Biochemist: The target is a lipoprotein from the Pseudonocardiaceae, possibly just one domain of it. What is the site like?

Target: MAATVALVLAGAPAATAAPESVTKELHIEYGASVFHGTVTFSNRTVTIDGTLHAVGCRFIWGDSYAKSNYLGSGSSKQHCNKNHPIHVPVPADVAGGATLLKVFLDAPGAGQGHTEKWVYRDF

Starting minibinder: QISSAEFVKIVIDTIKKDPSAVTLMPRTEHVHFVFVKKAKLSKADLKALKGRAIDDGDDDDVDKLEFKATKAEFEKLEAAKKAAQ

Predicted complex (target, then binder):
């Protein structure tokens, strides 16, 4: 089965190591509300993990970039007046993944403000 | 999972019945949030929309379904909200 051997060889170099993830700490405050956790840059995904201490209704979301190129976005639901675990996957579906995540601690509603932080994979 | 056209139709119909049921929040060039009061949706519409809604594993915190809309979807919803004034 020569074709089967060729297909296996074409796929067999899958011993290619998965790209290493990079984890950065993240702390965001907006008024009395606080998010503390991490941003993990993986192959084709960036993930926000941590705890949101919400005073009022708040949510965490992010935009991913490879350099200046927008890749995708992800968001939590809003959480109100509680400490709530956060797990937000953000797409970054390019080779090498994102180099920047812009993270927002946001409040729902017209004219609401937010806090924005930029997290860089490499510095 | 509902199509973009089905999503827009349900949300527009909701706007027409009660414009205050839908909150539109543009944020960046790429990110547009839509919040819809659950109490203003029929059981069928609630079920249809849930597969599209933002989900972080806990449904009890909020009286709204929350969505990330495309720019094109958002513009249609904005037009509908303006028309319902």
């Amino acid at each position: 089965m020569a074709a089967t051997v060729a297909l296996v060889l074409a796929g067999a170099p899958a011993a290619t190591a998965a790209p290493e993830s990079v984890t950065k700490e993240l702390h965001i405050e907006y008024g009395a509300s606080v998010f503390h956790g991490t941003v993990t840059f993986s192959n084709r995904t960036v993930t926000i993990d941590g705890t949101l201490h919400a005073v009022g209704c708040r949510f965490i979301w992010g935009d991913s970039y490879a350099k200046s190129n927008y890749l995708g976005s992800g968001s939590s639901k809003q959480h109100c007046n509680k400490n709530h675990p956060i797990h937000v996957p953000v797409p970054a579906d390019v080779a090498g993944g994102a180099t920047l995540l812009k993270v927002f601690l946001d409040a729902p509603g017209a004219g609401q403000g937010h806090t924005e932080k930029w997290v860089y994979r490499d510095f | 999972q509902i199509s973009s056209a089905e999503f827009v139709k349900i949300v527009i119909d909701t706007i027409k019945k009660d414009p205050s049921a839908v909150t539109l929040m543009p944020r960046t060039e790429h990110v547009h949030f839509v919040f819809v009061k659950k109490a203003k949706l029929s059981k069928a519409d609630l079920k249809a929309l849930k597969g599209r809604a933002i989900d972080d594993g806990d449904d009890d915190d909020v009286d709204k379904l929350e969505f990330k809309a495309t720019k094109a979807e958002f513009e249609k919803l904005e037009a509908a909200k303006k028309a319902a004034q």

Structural biologist: It spans strands bearing the target's Phe59, Trp61 and Tyr70, and loops around Gln78 and Pro108. All structures and binding outcomes here are computed, not measured. Each variant is compared with its parent, the best design so far.

Biochemist: Your verdict on the binder with glutamine in place of Phe33, glycine in place of Phe35 and leucine in place of Glu66?

Structural biologist: A large predicted hindrance, with no reliable pose. In the parent, the phenylalanines cover target Phe59, Trp61 and Pro108, and Glu66 hydrogen-bonds to target Gln78. Stripping both rings probably hurts, but the changes are inseparable.

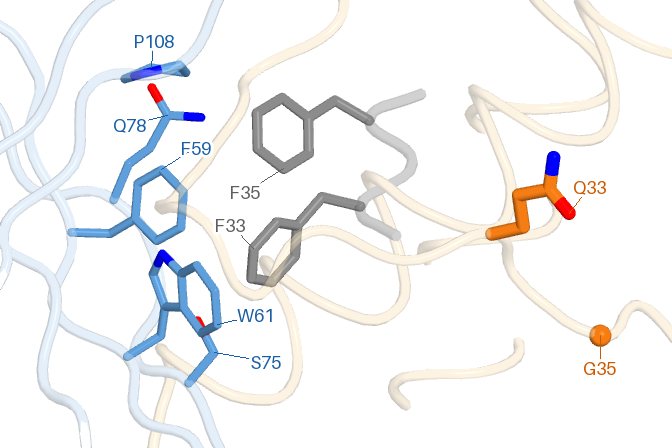
Glutamine at 33 and glycine at 35 near target Phe59, Trp61 and Pro108, with old side chains gray, new ones orange and target residues blue. Throughout, dashed lines are the polar contacts of just the one model drawn; some don't hold up in repeat predictions, and the text doesn't count them.

Biochemist: True or false: leucine in place of both Val31 and Ile54, with asparagine in place of Glu66, costs binding.

Structural biologist: True; predicted binding falls steeply. Leu31 keeps target Trp61 and adds Ser73, Leu54 loses target Lys77, and the shorter Asn66 bonds to the backbone of target Ser76 instead of Gln78. Any could be responsible.

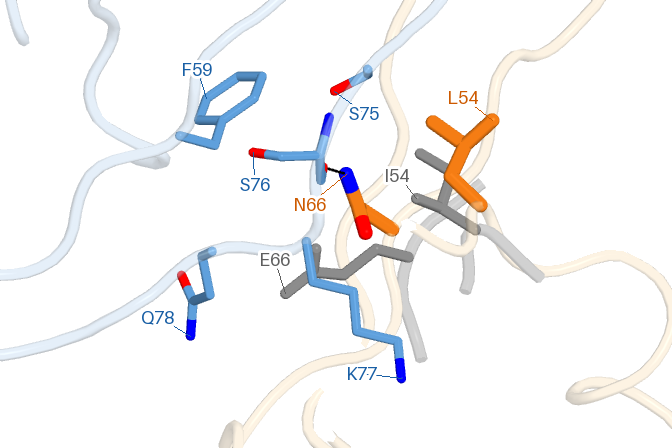
Asparagine at 66 and leucine at 54 near target Ser75, Ser76, Lys77 and Gln78.

Biochemist: Is the variant with serine in place of Asp55 stronger or weaker?

Structural biologist: Much weaker, as modelled. Either residue only grazes target Lys77, but binder Asp56 and Asp58 lose their hydrogen bonds to that lysine. Asp55 may help arrange this acidic loop.

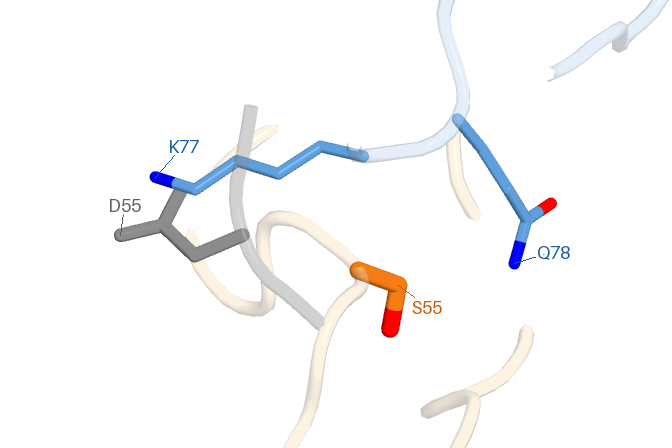
Serine at 55 near target Lys77 and Gln78.

Biochemist: How do leucine in place of Phe35, threonine in place of Asp56 and isoleucine in place of Val62 look?

Structural biologist: Poor; predicted binding deteriorates sharply. Leu35 keeps target Pro108 but loses Phe59, Thr56 gives up hydrogen bonds to target Lys77 and His79, and Ile62 only brushes target Gln78. The pose also moves, so the blame is unassigned.

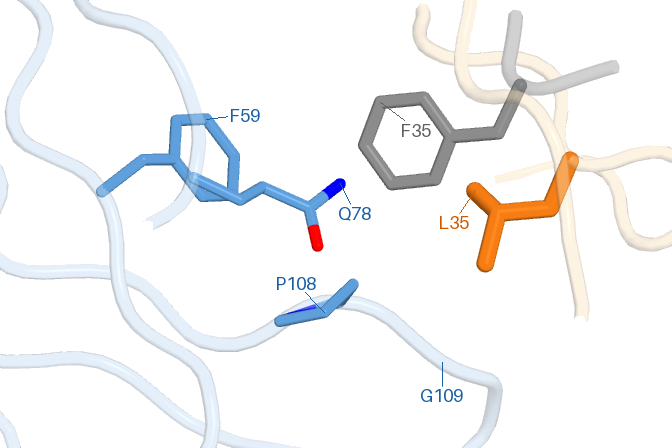
Leucine at 35 near target Phe59 and Pro108.

Biochemist: What consequence does serine in place of Ala39 have?

Structural biologist: Predicted binding becomes stronger, and this is the new parent. Neither residue at this loop position keeps in touch with the target, so contacts don't explain the gain.

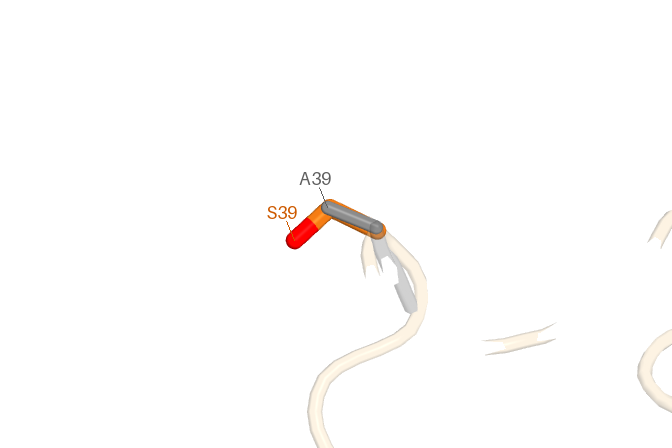
Serine at binder position 39, with no target residue near enough to draw.

Biochemist: Do proline in place of His30, leucine in place of Asp55 and arginine in place of Lys64 help or hinder?

Structural biologist: They greatly hinder predicted binding, leaving no dependable pose. His30 lies against target Tyr70 in the parent, while the other two hardly reach the target. Proline might distort its loop, though losing Asp55 could suffice.

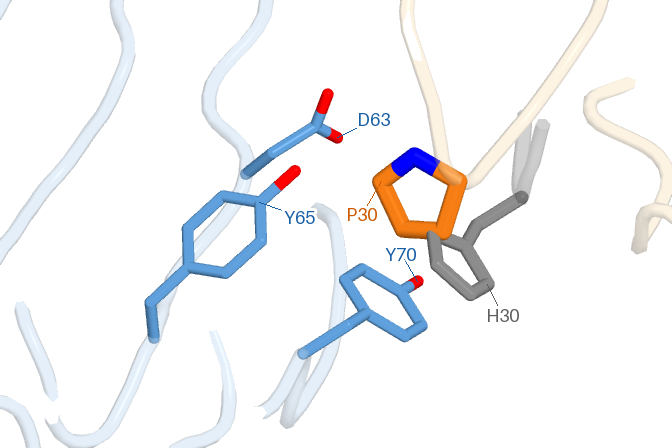
Proline at 30 near target Asp63, Tyr65 and Tyr70.

Biochemist: True or false: aspartate in place of Lys68 costs binding.

Structural biologist: True; the predicted loss is large. The strand residue Lys68 hydrogen-bonds to target Ser73, whereas aspartate makes no lasting contact, presumably being too short. Binder Glu66 also loses a bond to target Gln78.

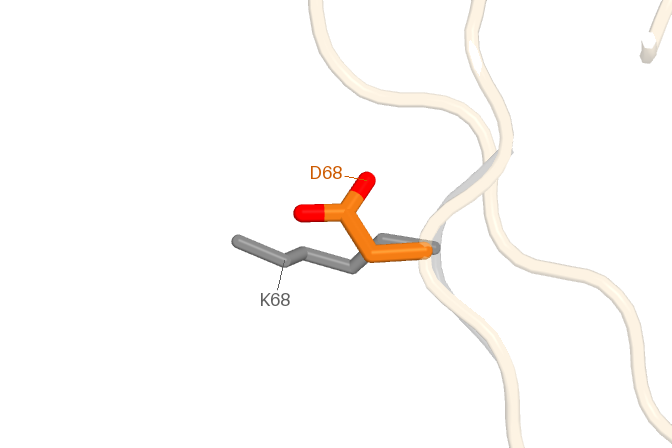
Aspartate at binder position 68, with no target residue near enough to draw.

Biochemist: Stronger or weaker with methionine in place of Val31, asparagine in place of Phe35 and leucine in place of Asp56?

Structural biologist: Far weaker, by prediction. Met31 extends to target Ser73, Asn35 loses target Phe59 and scarcely meets Pro108, and Leu56 loses target Lys77 and His79. The binder shifts, and no single cause emerges.

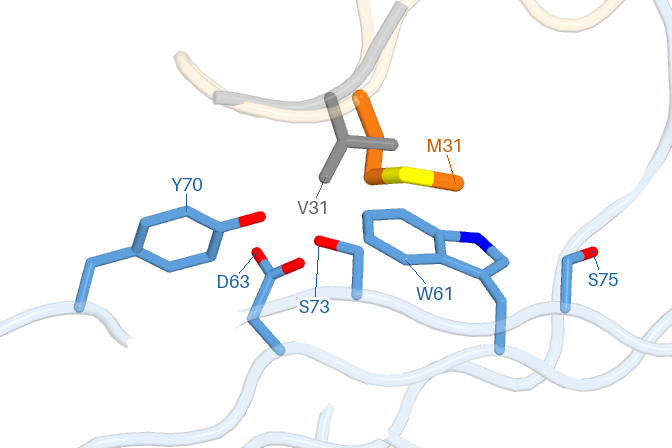
Methionine at 31 near target Trp61 and Ser73.

Biochemist: How does isoleucine in place of Phe33 look?

Structural biologist: Very poor for predicted binding, with no trustworthy pose. Phe33 reaches from its strand to target Phe59, Trp61 and Ser75. Isoleucine is hydrophobic too, so the ring's breadth and flatness probably matter.

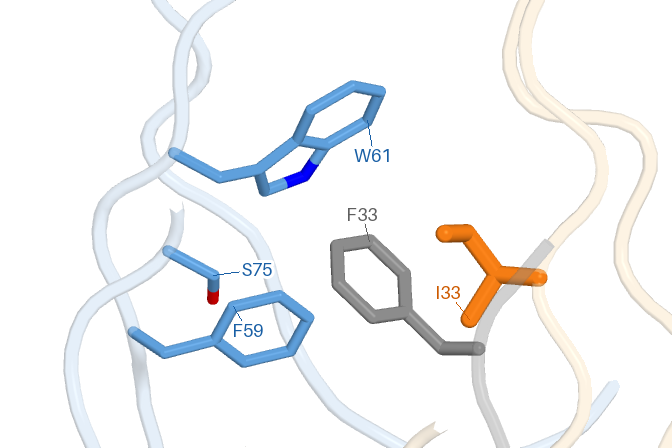
Isoleucine at 33 near target Phe59, Trp61 and Ser75.

Biochemist: What follows from alanine in place of Thr23?

Structural biologist: Computed binding becomes much weaker. A faint contact with target Gly109 disappears, as does binder Arg27's hydrogen bond to the backbone of target Ala107. Beta-branched residues favor strands, so threonine may steady this one.

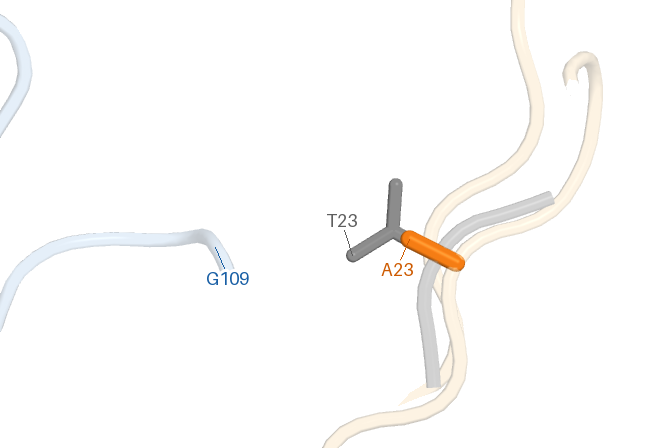
Alanine at 23 near target Gly109.

Biochemist: Your verdict on glutamate in place of Asp58?

Structural biologist: A predicted hindrance. The loop residue still rests on target His84 but stops hydrogen-bonding to it, gaining a backbone bond to target Lys77. Binder Arg27 loses contacts too. With charge preserved, the extra length seems unwelcome.

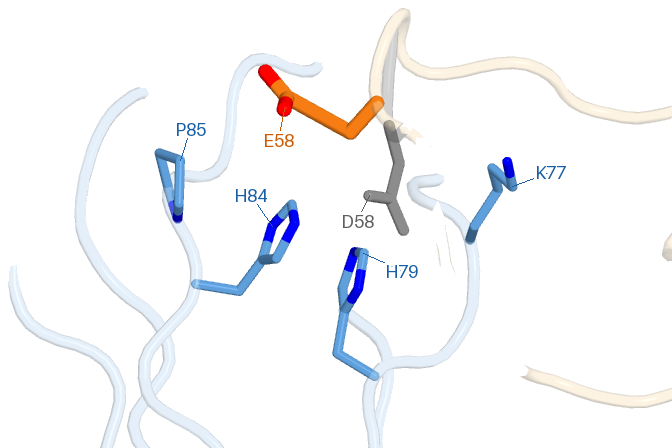
Glutamate at 58 near target Lys77 and His84.

Biochemist: True or false: glutamine in place of Met25, tryptophan in place of Lys64 and methionine in place of Glu66 cost binding.

Structural biologist: False; predicted binding improves, making this the parent. Gln25 keeps methionine's contact with target Pro108 and adds hydrogen bonds to the Ala107 and Gly109 backbone. Trp64 meets target Pro108 and bonds through its backbone to Gln78, which lysine only skimmed. Met66 trades hydrogen bonds with target Gln78 for contact with Phe59. The pairings look sensible, but none earns credit alone.

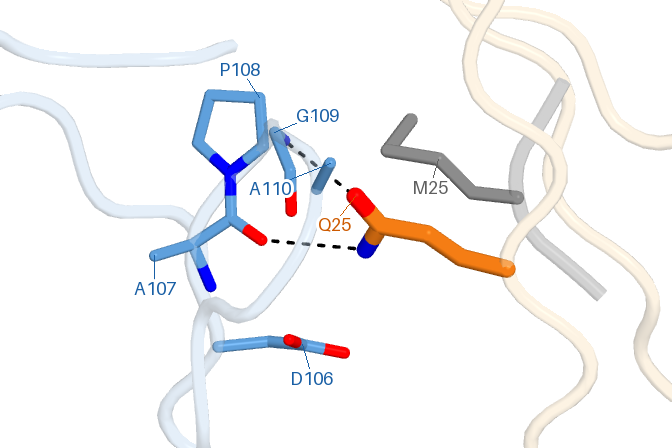
Glutamine at 25 near target Ala107, Pro108 and Gly109.

Biochemist: Is the variant with leucine in place of Lys81 stronger or weaker?

Structural biologist: Neither; it is predicted to bind about equally, and the parent stays. Neither residue at this helix position holds a target contact.

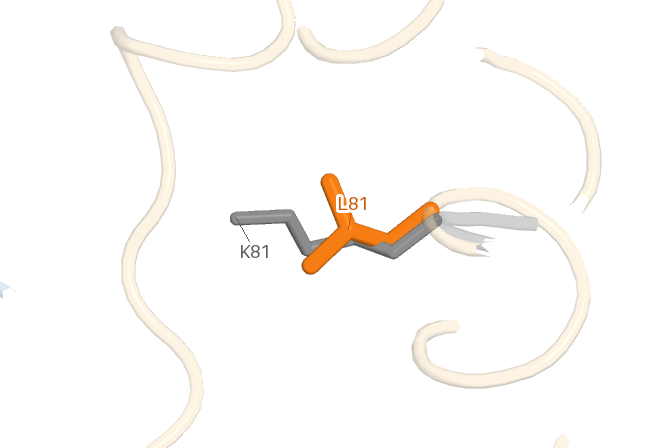
Leucine at binder position 81, with no target residue near enough to draw.

Biochemist: How does serine in place of Met66 look?

Structural biologist: Poor; modelled binding declines. Serine hydrogen-bonds to target Gln78 but abandons Phe59, and binder Gln25 loses its bonds to the target backbone. A long nonpolar side chain apparently serves better here than a small polar one.

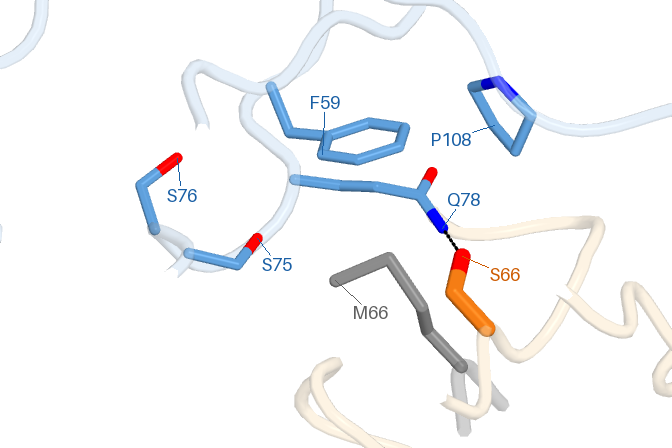
Serine at 66 near target Phe59 and Gln78.

Biochemist: What consequence do leucine in place of Phe33, glycine in place of Asp55 and asparagine in place of Asp59 have?

Structural biologist: Predicted binding weakens greatly. Leu33 keeps target Trp61 but loses Phe59. In this parent Asp55 nestles against target Lys77 and Gln78, while glycine offers just a backbone bond to Gln78. Neutral Asn59 forfeits a salt bridge with target Lys82. All three may contribute.

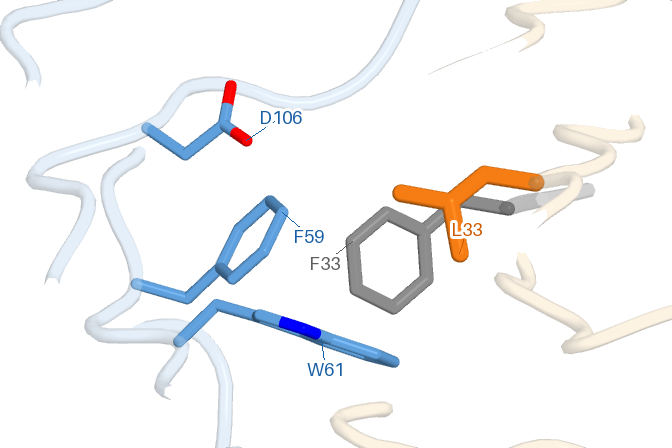
Leucine at 33 near target Phe59 and Trp61.

Biochemist: Is lysine in place of Val31 a help, a hindrance or neither?

Structural biologist: A hindrance, in the predictions. Lysine keeps target Trp61 and reaches Ser73, while binder Lys68 loses a hydrogen bond to that serine. Leucine and methionine also reached Ser73 in weaker variants, so compact valine may fit best.

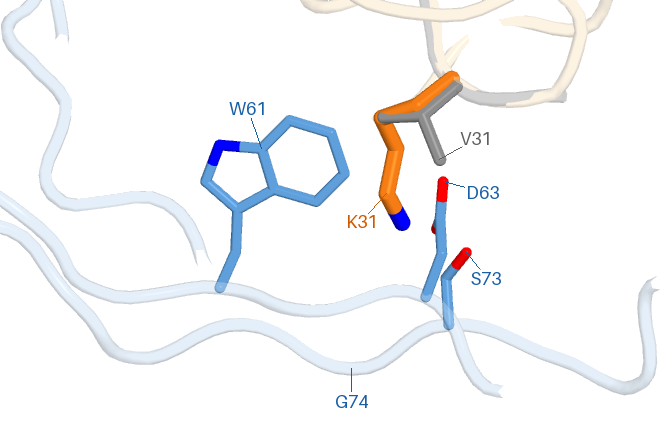
Lysine at 31 near target Trp61 and Ser73.

Biochemist: True or false: isoleucine in place of Thr23, with lysine in place of both Leu46 and Glu78, costs binding.

Structural biologist: False; it gains predicted binding and is kept. Ile23, beta-branched like threonine, still lies against target Gly109, and both helix positions remain without steady target contact. Binder Gln25 gains a hydrogen bond to target Asp106, and Arg27 bonds to the backbone of target Ala110 and Gly111. Which change drives this is unresolved.

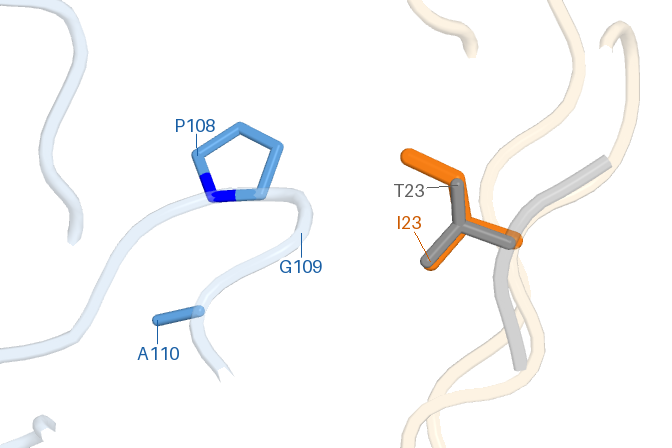
Isoleucine at 23 near target Pro108, Gly109 and Ala110.

Biochemist: Which design is best overall?

Structural biologist: That one, predicted to bind far better than the start, with a confidently modelled interface. It carries the new Ile23, Gln25, Ser39, Lys46, Trp64, Met66 and Lys78.

Final design: QISSAEFVKIVIDTIKKDPSAVILQPRTEHVHFVFVKKSKLSKADKKALKGRAIDDGDDDDVDWLMFKATKAEFEKLKAAKKAAQ

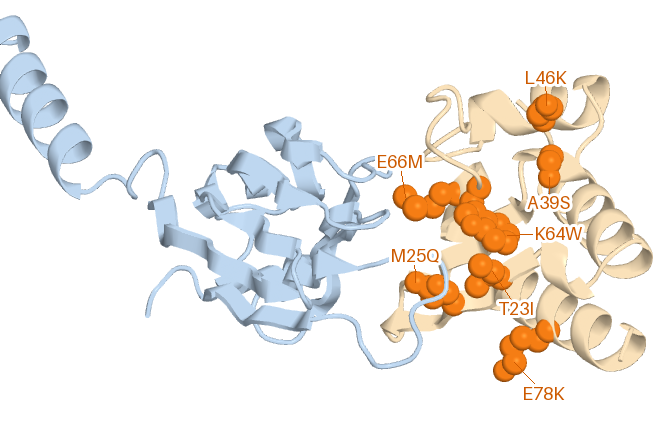
The final complex, with the target pale blue, the binder pale orange and side chains differing from the start as orange spheres.

Biochemist: So what does this target want from a binder?

Structural biologist: The predictions favor nonpolar cover for target Phe59, Trp61 and Pro108: an aromatic ring at binder position 33, compact Val31, long Met66, and probably aromatic Phe35 and Trp64, though those two never change alone.

Around that, they favor a beta-branched residue at binder position 23, with Gln25 and Arg27 bonding to target Asp106 and the loop that follows. The binder's acidic loop is best preserved, with Asp55 at target Lys77 and Gln78, and Asp59 at target Lys82.

On the binder, they disfavor aliphatic replacements for Phe33, longer residues at 31, alanine at 23, serine at 55 or 66, glutamate at 58 and aspartate at 68. Even a residue that hardly meets the target can be costly to replace.